Reading a minibinder interface on a fungal cupin

The binder covers a stretch of β-sheet, an exposed strand edge and the neighbouring loops of a cupin type-1 domain-containing protein from Chaetothyriales.

Target sequence: MSHLNRPADPFDAKAMLNLGPCSLLPPHIHPRATNYVVAISGTTMTYTIAENGTRTVSETLRSGQMTIFPHPSVHAMMNIGCANAQLISALKSDDTGTTDLANAFFGLPQNISGTVIGGGLSVAGIDGRVAPVRTASTWGPEECISACVKKGKMIKRDF

Starting binder, 82 residues: MSELSKELLEKMQKVADDYKAGKITRDELDDKWFDIMISTFKKYGLKPKIIHFTKQQPIVDFGNEESARKAIEVLLEVFKEI

This is the structural model for those sequences.
Amino acid sequence: MSHLNRPADPFDAKAMLNLGPCSLLPPHIHPRATNYVVAISGTTMTYTIAENGTRTVSETLRSGQMTIFPHPSVHAMMNIGCANAQLISALKSDDTGTTDLANAFFGLPQNISGTVIGGGLSVAGIDGRVAPVRTASTWGPEECISACVKKGKMIKRDF
Amino acid sequence: MSELSKELLEKMQKVADDYKAGKITRDELDDKWFDIMISTFKKYGLKPKIIHFTKQQPIVDFGNEESARKAIEVLLEVFKEI
Repeated sequence: MSHLNRPADPFDAKAMLNLGPCSLLPPHIHPRATNYVVAISGTTMTYTIAENGTRTVSETLRSGQMTIFPHPSVHAMMNIGCANAQLISALKSDDTGTTDLANAFFGLPQNISGTVIGGGLSVAGIDGRVAPVRTASTWGPEECISACVKKGKMIKRDF
Repeated sequence: MSELSKELLEKMQKVADDYKAGKITRDELDDKWFDIMISTFKKYGLKPKIIHFTKQQPIVDFGNEESARKAIEVLLEVFKEI
């Protein structure tokens, strides 16, 4: 048996991502891997921020299209349609990692995160309203949901 | 497997080695890998169309979902060999 190890690569695999109507995959980073994503079905809005001083790049990803989120870019995705969207990602790294930005920031002590976002805005209870890090997606903006309800594609839920 | 796969692996490995040795920048690495990736897709019979190219988020259109699925499988095969 060989004693030489290849560089460790825990994510030589595709990951299936299914986004319900108006579902949002919150802003996150893969610290050690570039994320190659194809859209199989649906229409997904994407957002990418590379570093301080860069603008947010937004692009719509439609069926049959691939995009690339270079590491360590911040990226988020939202199904802007009223039907399920399927995407597939491929990641190349010895350990990709994932940092969910909202969970990281609002996981700080409230006096710290409150100071950062400015006086006059309460952060009390916000950490309890951010989805746990193991949740893949969350509901997107009310504008998307309302549009899909109007089209008869969704039923507005009691929240 | 094929000589195509061996040739692509050699190109990818050389670019990675040049980056690790400090011979090329990260931007040069990304550009070279993108070009090799596009060429690889074509050699596997796909028809990638670059709709939008920026270093932050390129968009490549394969025309349909079947081709997009194949593109991911091509990437996974390449990743296994690196």

The binder's second strand pairs with the target around G64 and M66, while its third helix lies across target Y36, V38, I40 and I88. All structures and binding outcomes here are computed, not measured. Each step mutates the current lead, initially the starting binder, and is compared with it. Residues belong to the binder unless assigned to the target.

Q: In helix 3, A68 rests on target V38 and G64, and E73 forms a salt bridge with target K14. Does A68Q/E73R damage binding?

A: It does; predicted binding suffers badly, and the pair is dropped. No reliable pose emerges. Glutamine may crowd a tight spot, and arginine may repel the lysine, but this step cannot separate them.

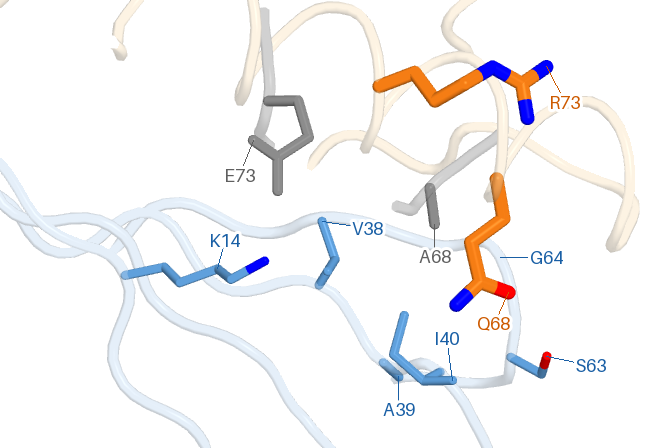
A68Q/E73R overlaid on the earlier pose near target K14, V38 and G64, with old side chains gray, new ones orange and target residues blue. These views use one predicted model apiece and draw its polar contacts as dashes; the description keeps to bonds found in a majority of the models.

Q: Loop residue F62 lies against target M66 and shares a backbone hydrogen bond with target G64. True or false: F62S costs some binding.

A: True, predicted binding falls, and F62 stays. Serine keeps the backbone bond, but both it and F41 lose contact with target M66. The ring probably helps bury that methionine.

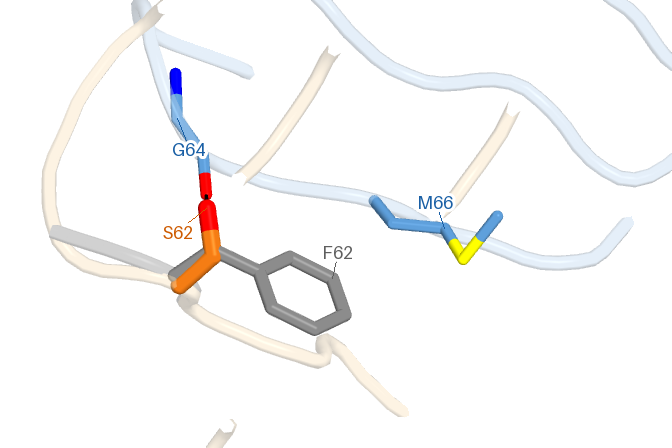
F62S beside target G64 and M66.

Q: Loop residue N64 only grazes target G64. What would you anticipate from N64K?

A: Essentially no change is predicted, so the lead stands. Lysine is just as peripheral, and a new contact between I72 and target A90 brings no evident benefit.

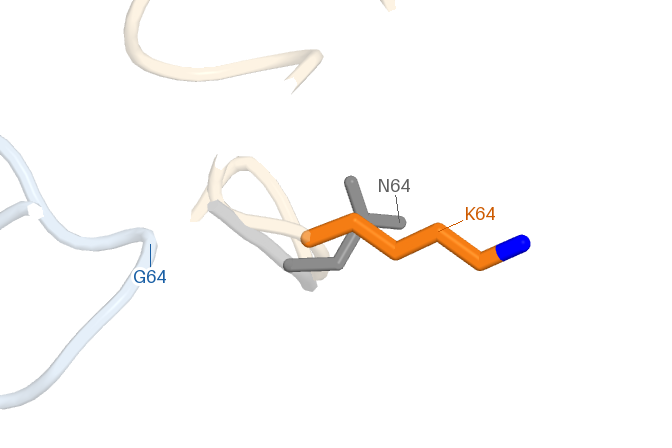
N64K near target G64.

Q: Return to A68, seated on target V38 and G64. Will A68Q alone bind worse?

A: Yes, far worse in the prediction, again without a reliable pose. Glutamine is thus enough to cause the damage, probably because helix and sheet meet too closely for a long side chain. Alanine stays.

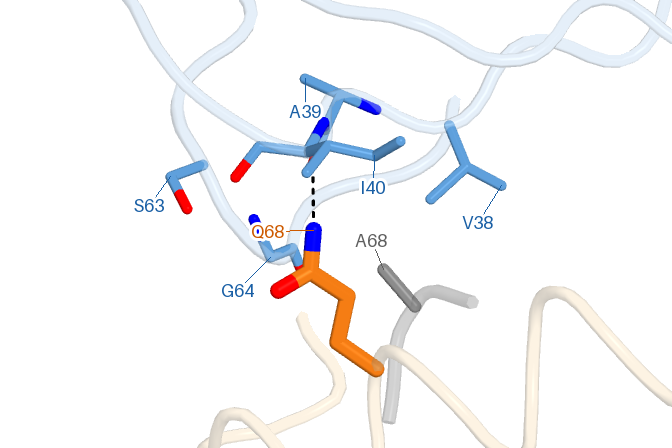
A68Q among target V38, I40 and G64.

Q: R26 in helix 2 touches and hydrogen-bonds to target H71. Does R26Q improve the fit?

A: No, predicted binding is about the same, and R26 remains. Glutamine makes no lasting target contact, which suggests that this link contributes little.

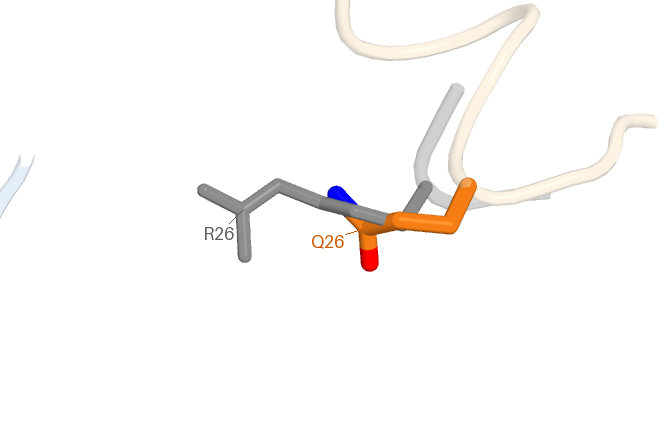
R26Q, with the old binder overlaid on the new pose and no target residue near enough to draw.

Q: Loop residue Q56 lies against target A50 and V57, and E73 pairs with target K14. Does Q56S/E73D harm binding?

A: It doesn't; modelled binding holds roughly steady, and the lead is unchanged. Serine only brushes target V57 and P70, and aspartate hardly reaches target K14. Neither original contact seems essential.

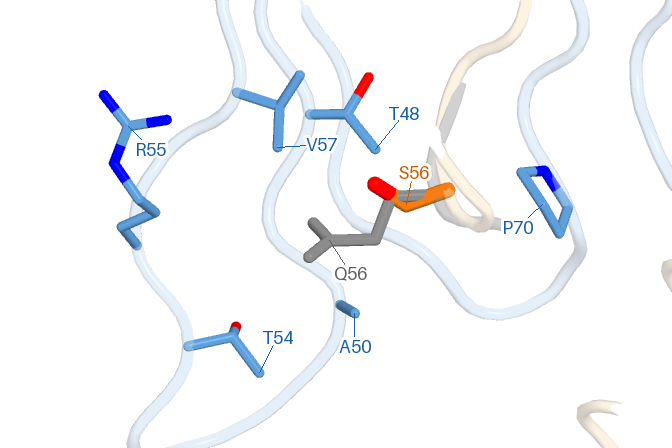
Q56S near target A50, V57 and P70.

Q: E65 in helix 3 leans on target I40. True or false: E65K weakens binding.

A: False; predicted binding improves, and E65K enters the lead. Lysine also leans on target I40, an arrangement its long hydrocarbon stem may suit. I72 gains target A90, but that also happened with the neutral N64K, so the contacts do not fully explain the gain.

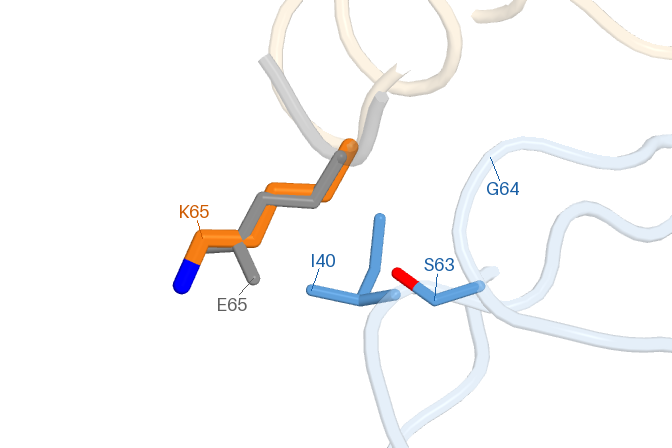
E65K beside target I40, S63 and G64.

Q: P58 in strand 2 touches target I68 and hydrogen-bonds through the backbone to target T67, while E73 pairs with target K14. What do you expect from P58R/E73K?

A: A predicted decline, so the pair is set aside. R58 adds a backbone bond with target I68, but K73 has no stable contact, and M37 leaves target Y36 and I68. Repulsion from target K14 may contribute, though neither mutation is isolated.

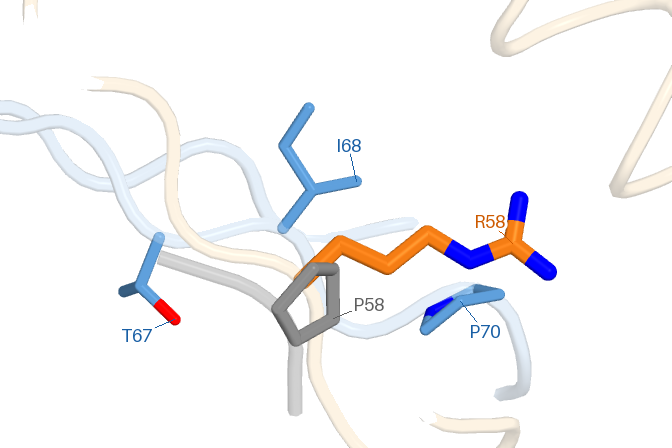
P58R beside target T67, I68 and P70.

Q: Q57 in strand 2 hydrogen-bonds to target T46, T48 and T67, and E73 still pairs with target K14. Will Q57M/E73D bind worse?

A: No, about equally in the model, and the lead stands. Methionine trades the hydrogen bonds for packing against target T46, T48, V57 and F69, among others, which may compensate. This time aspartate keeps the salt bridge.

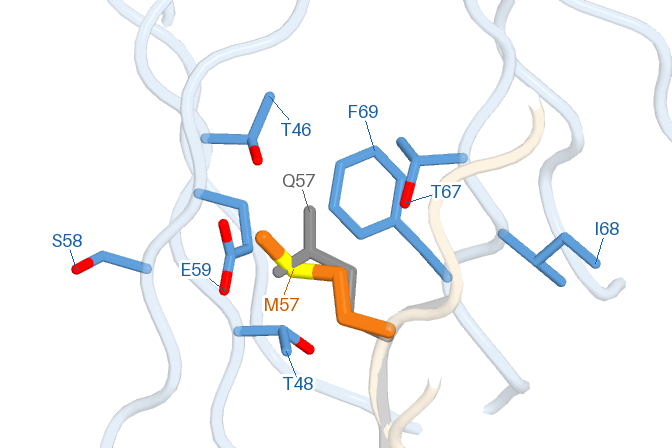
Q57M among target T46, T48, E59 and F69.

Q: I72 in helix 3 nestles among target V38, M66, I88 and A90. Does I72K improve complementarity?

A: No, predicted binding worsens sharply, and isoleucine stays. Of those four partners, lysine retains only I88. Burying a charge in this nonpolar patch is probably costly.

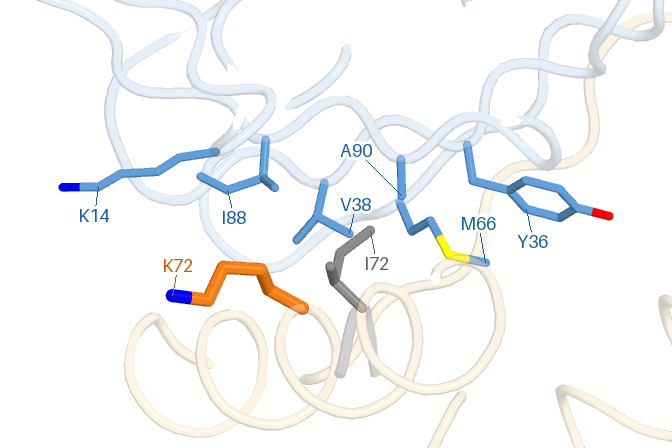
I72K facing target V38, M66, I88 and A90.

Q: F34 in helix 2 rests on target I68, I51 in strand 1 skims target Q65, and I72 fills the nonpolar patch. Does F34H/I51M/I72F damage binding?

A: It does, severely, according to the model, and none is kept. H34 nearly loses target I68, and M51 remains marginal. F72 reaches target S89 but leaves target M66, while A68 loses target V38. The ring may prop the helix up, although the blame cannot be assigned.

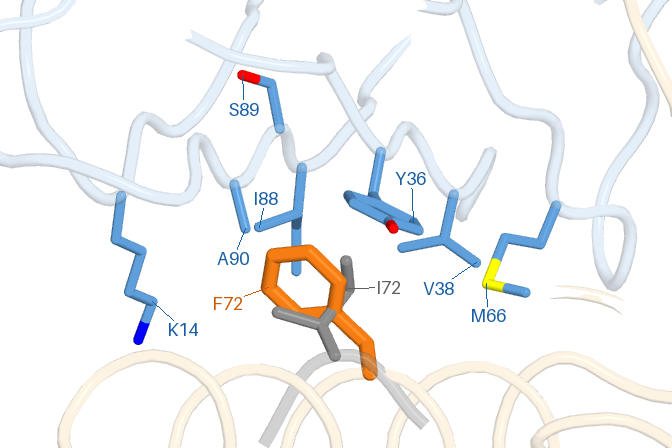
I72F among target V38, M66, I88 and S89.

Q: In helix 3, L75 contacts target Y36 and M66, and K80 brushes target F11 and D12; just beyond, I82 touches target K92. True or false: L75F/K80Y/I82L costs binding.

A: True, the predicted loss is large, and all three are dropped. F75 exchanges target M66 for A90 and K92, Y80 meets target A13, and L82 makes a backbone bond to target K92. F79 loses target L91, so the added bulk may disturb how the helix sits.

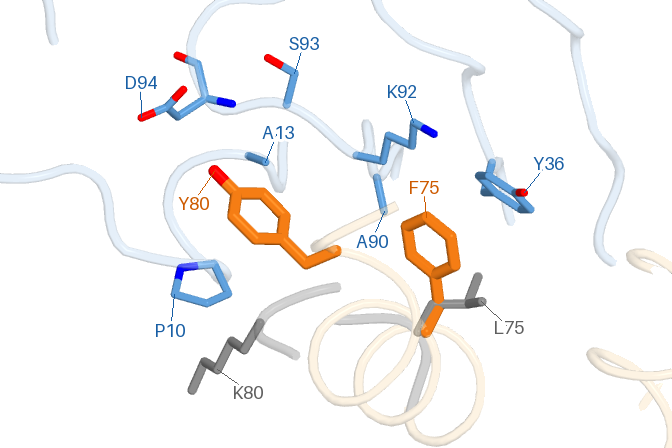
L75F/K80Y near target A13, Y36, A90 and K92.

Q: Along helix 3, R69 contacts target I40 and Q86, I72 fills its patch, and L76 touches target K14 and A90. What would R69Y/I72F/L76W do?

A: A decline is predicted, and the lead stands. Y69 lies on target I40 and I88 without the hydrogen bond to target Q86, and W76 touches only target K14. As before, F72 leaves target M66 and A68 loses target V38, which casts suspicion on that ring without isolating it.

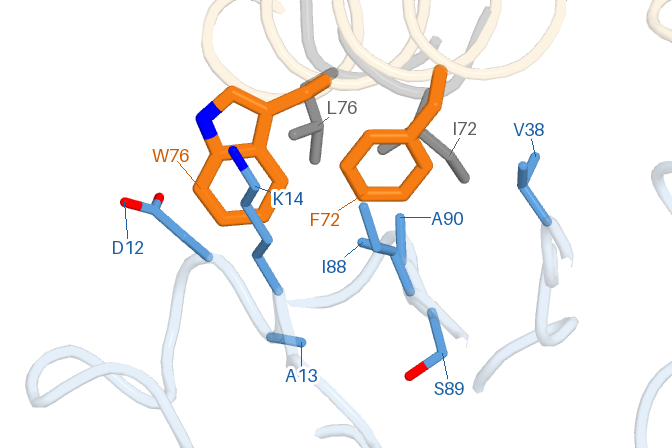
I72F/L76W near target K14, V38, I88 and A90.

Q: A21 in helix 1 has no regular target partner, and L76 touches target K14 and A90. Will A21S/L76Y bind worse?

A: No, better by prediction, and both join the lead. S21 still has no partner. Y76 packs against target F11, A15 and A90 and hydrogen-bonds to target D12, including its backbone. A ring with a polar tip plausibly suits this mixed surface, though tyrosine is not tested alone.

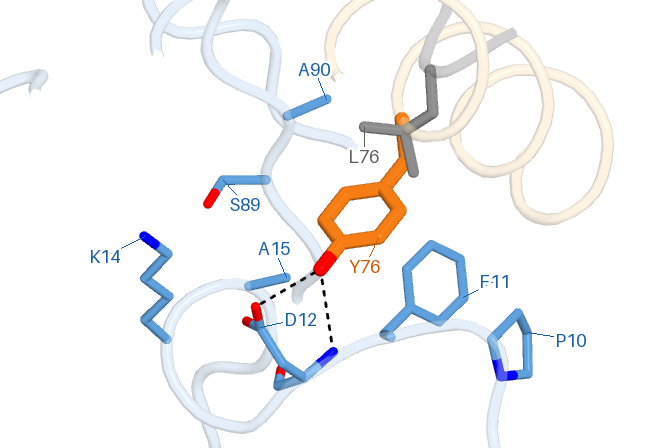
L76Y beside target F11, D12, A15 and A90.

Q: I59 in strand 2 lies across target E59, Q65 and T67, and E73 now touches target P10 and F11. Does I59L/E73R improve the fit?

A: No, modelled binding drops steeply, and neither is kept. L59 retains only target Q65, and R73 only target F11. Leucine may suit the strand less well than β-branched isoleucine, and positive charge at 73 again accompanies a loss; either could be responsible.

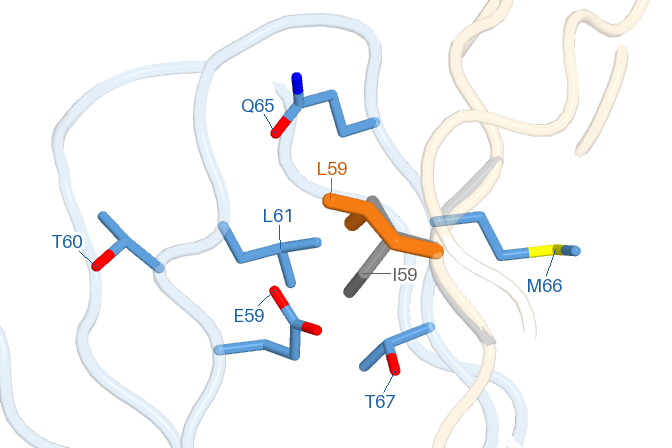
I59L facing target E59, Q65 and T67.

Q: W33 in helix 2 rests on target K92, P58 meets target T67 and I68, and S67 in helix 3 has no consistent contact. Does W33D/P58R/S67A damage binding?

A: It doesn't; predicted binding improves, and all three enter the lead. D33 forms a salt bridge with target K92, while A67 remains without a partner. R58 again bonds backbone to backbone with target I68, probably using the amide hydrogen that proline lacks. Its earlier decline may therefore reflect E73K, but the credit here belongs to the set.

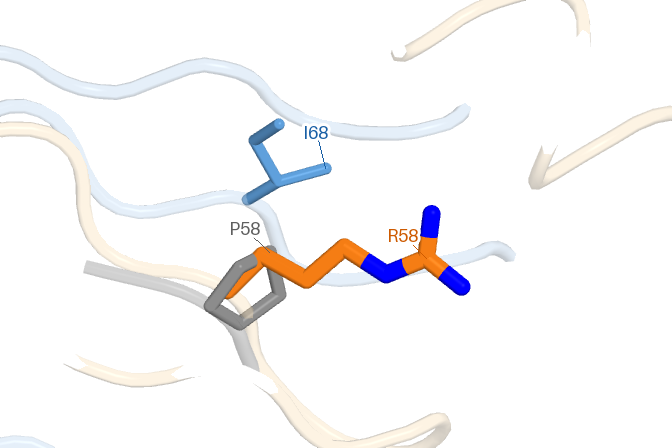
P58R beside target I68.

The best design overall carries A21S/W33D/P58R/E65K/S67A/L76Y. It is predicted to bind far better than the starting binder, with a confidently modelled interface.

Final binder: MSELSKELLEKMQKVADDYKSGKITRDELDDKDFDIMISTFKKYGLKPKIIHFTKQQRIVDFGNKEAARKAIEVLYEVFKEI

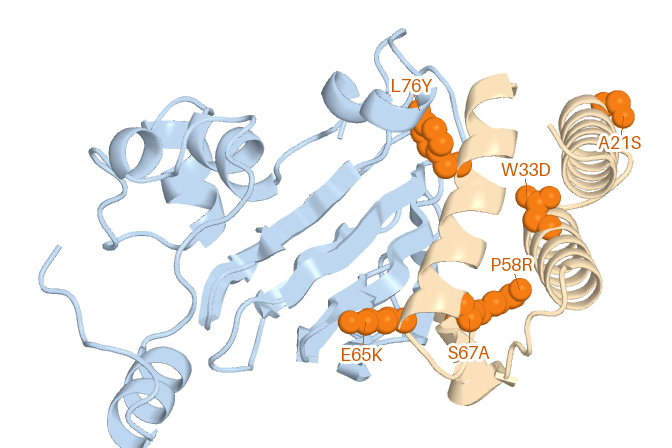
The whole final complex, with the target pale blue, the binder pale orange and side chains that differ from the start as orange spheres.

For this target, the predictions favor a paired strand beside a closely fitted helix. Binder positions 58, 60 and 62 supply backbone bonds to target I68, M66 and G64, with isoleucine at 59 and phenylalanine at 62 adding packing. The helix needs a small residue at 68 and a nonpolar one at 72, while L75, F79 and helix 2's M37 cover target Y36 and its neighbours.

Around that core, the predictions favor lysine at 65 and, on evidence from combined mutations, tyrosine at 76, aspartate at 33 and arginine at 58. Positions 26, 56, 57 and 64 tolerate the replacements tried. Avoid glutamine at 68, lysine at 72 and serine at 62. Be wary of aromatic rings at 72 or 75 and positive charge at 73, which appear only in combinations predicted to bind worse.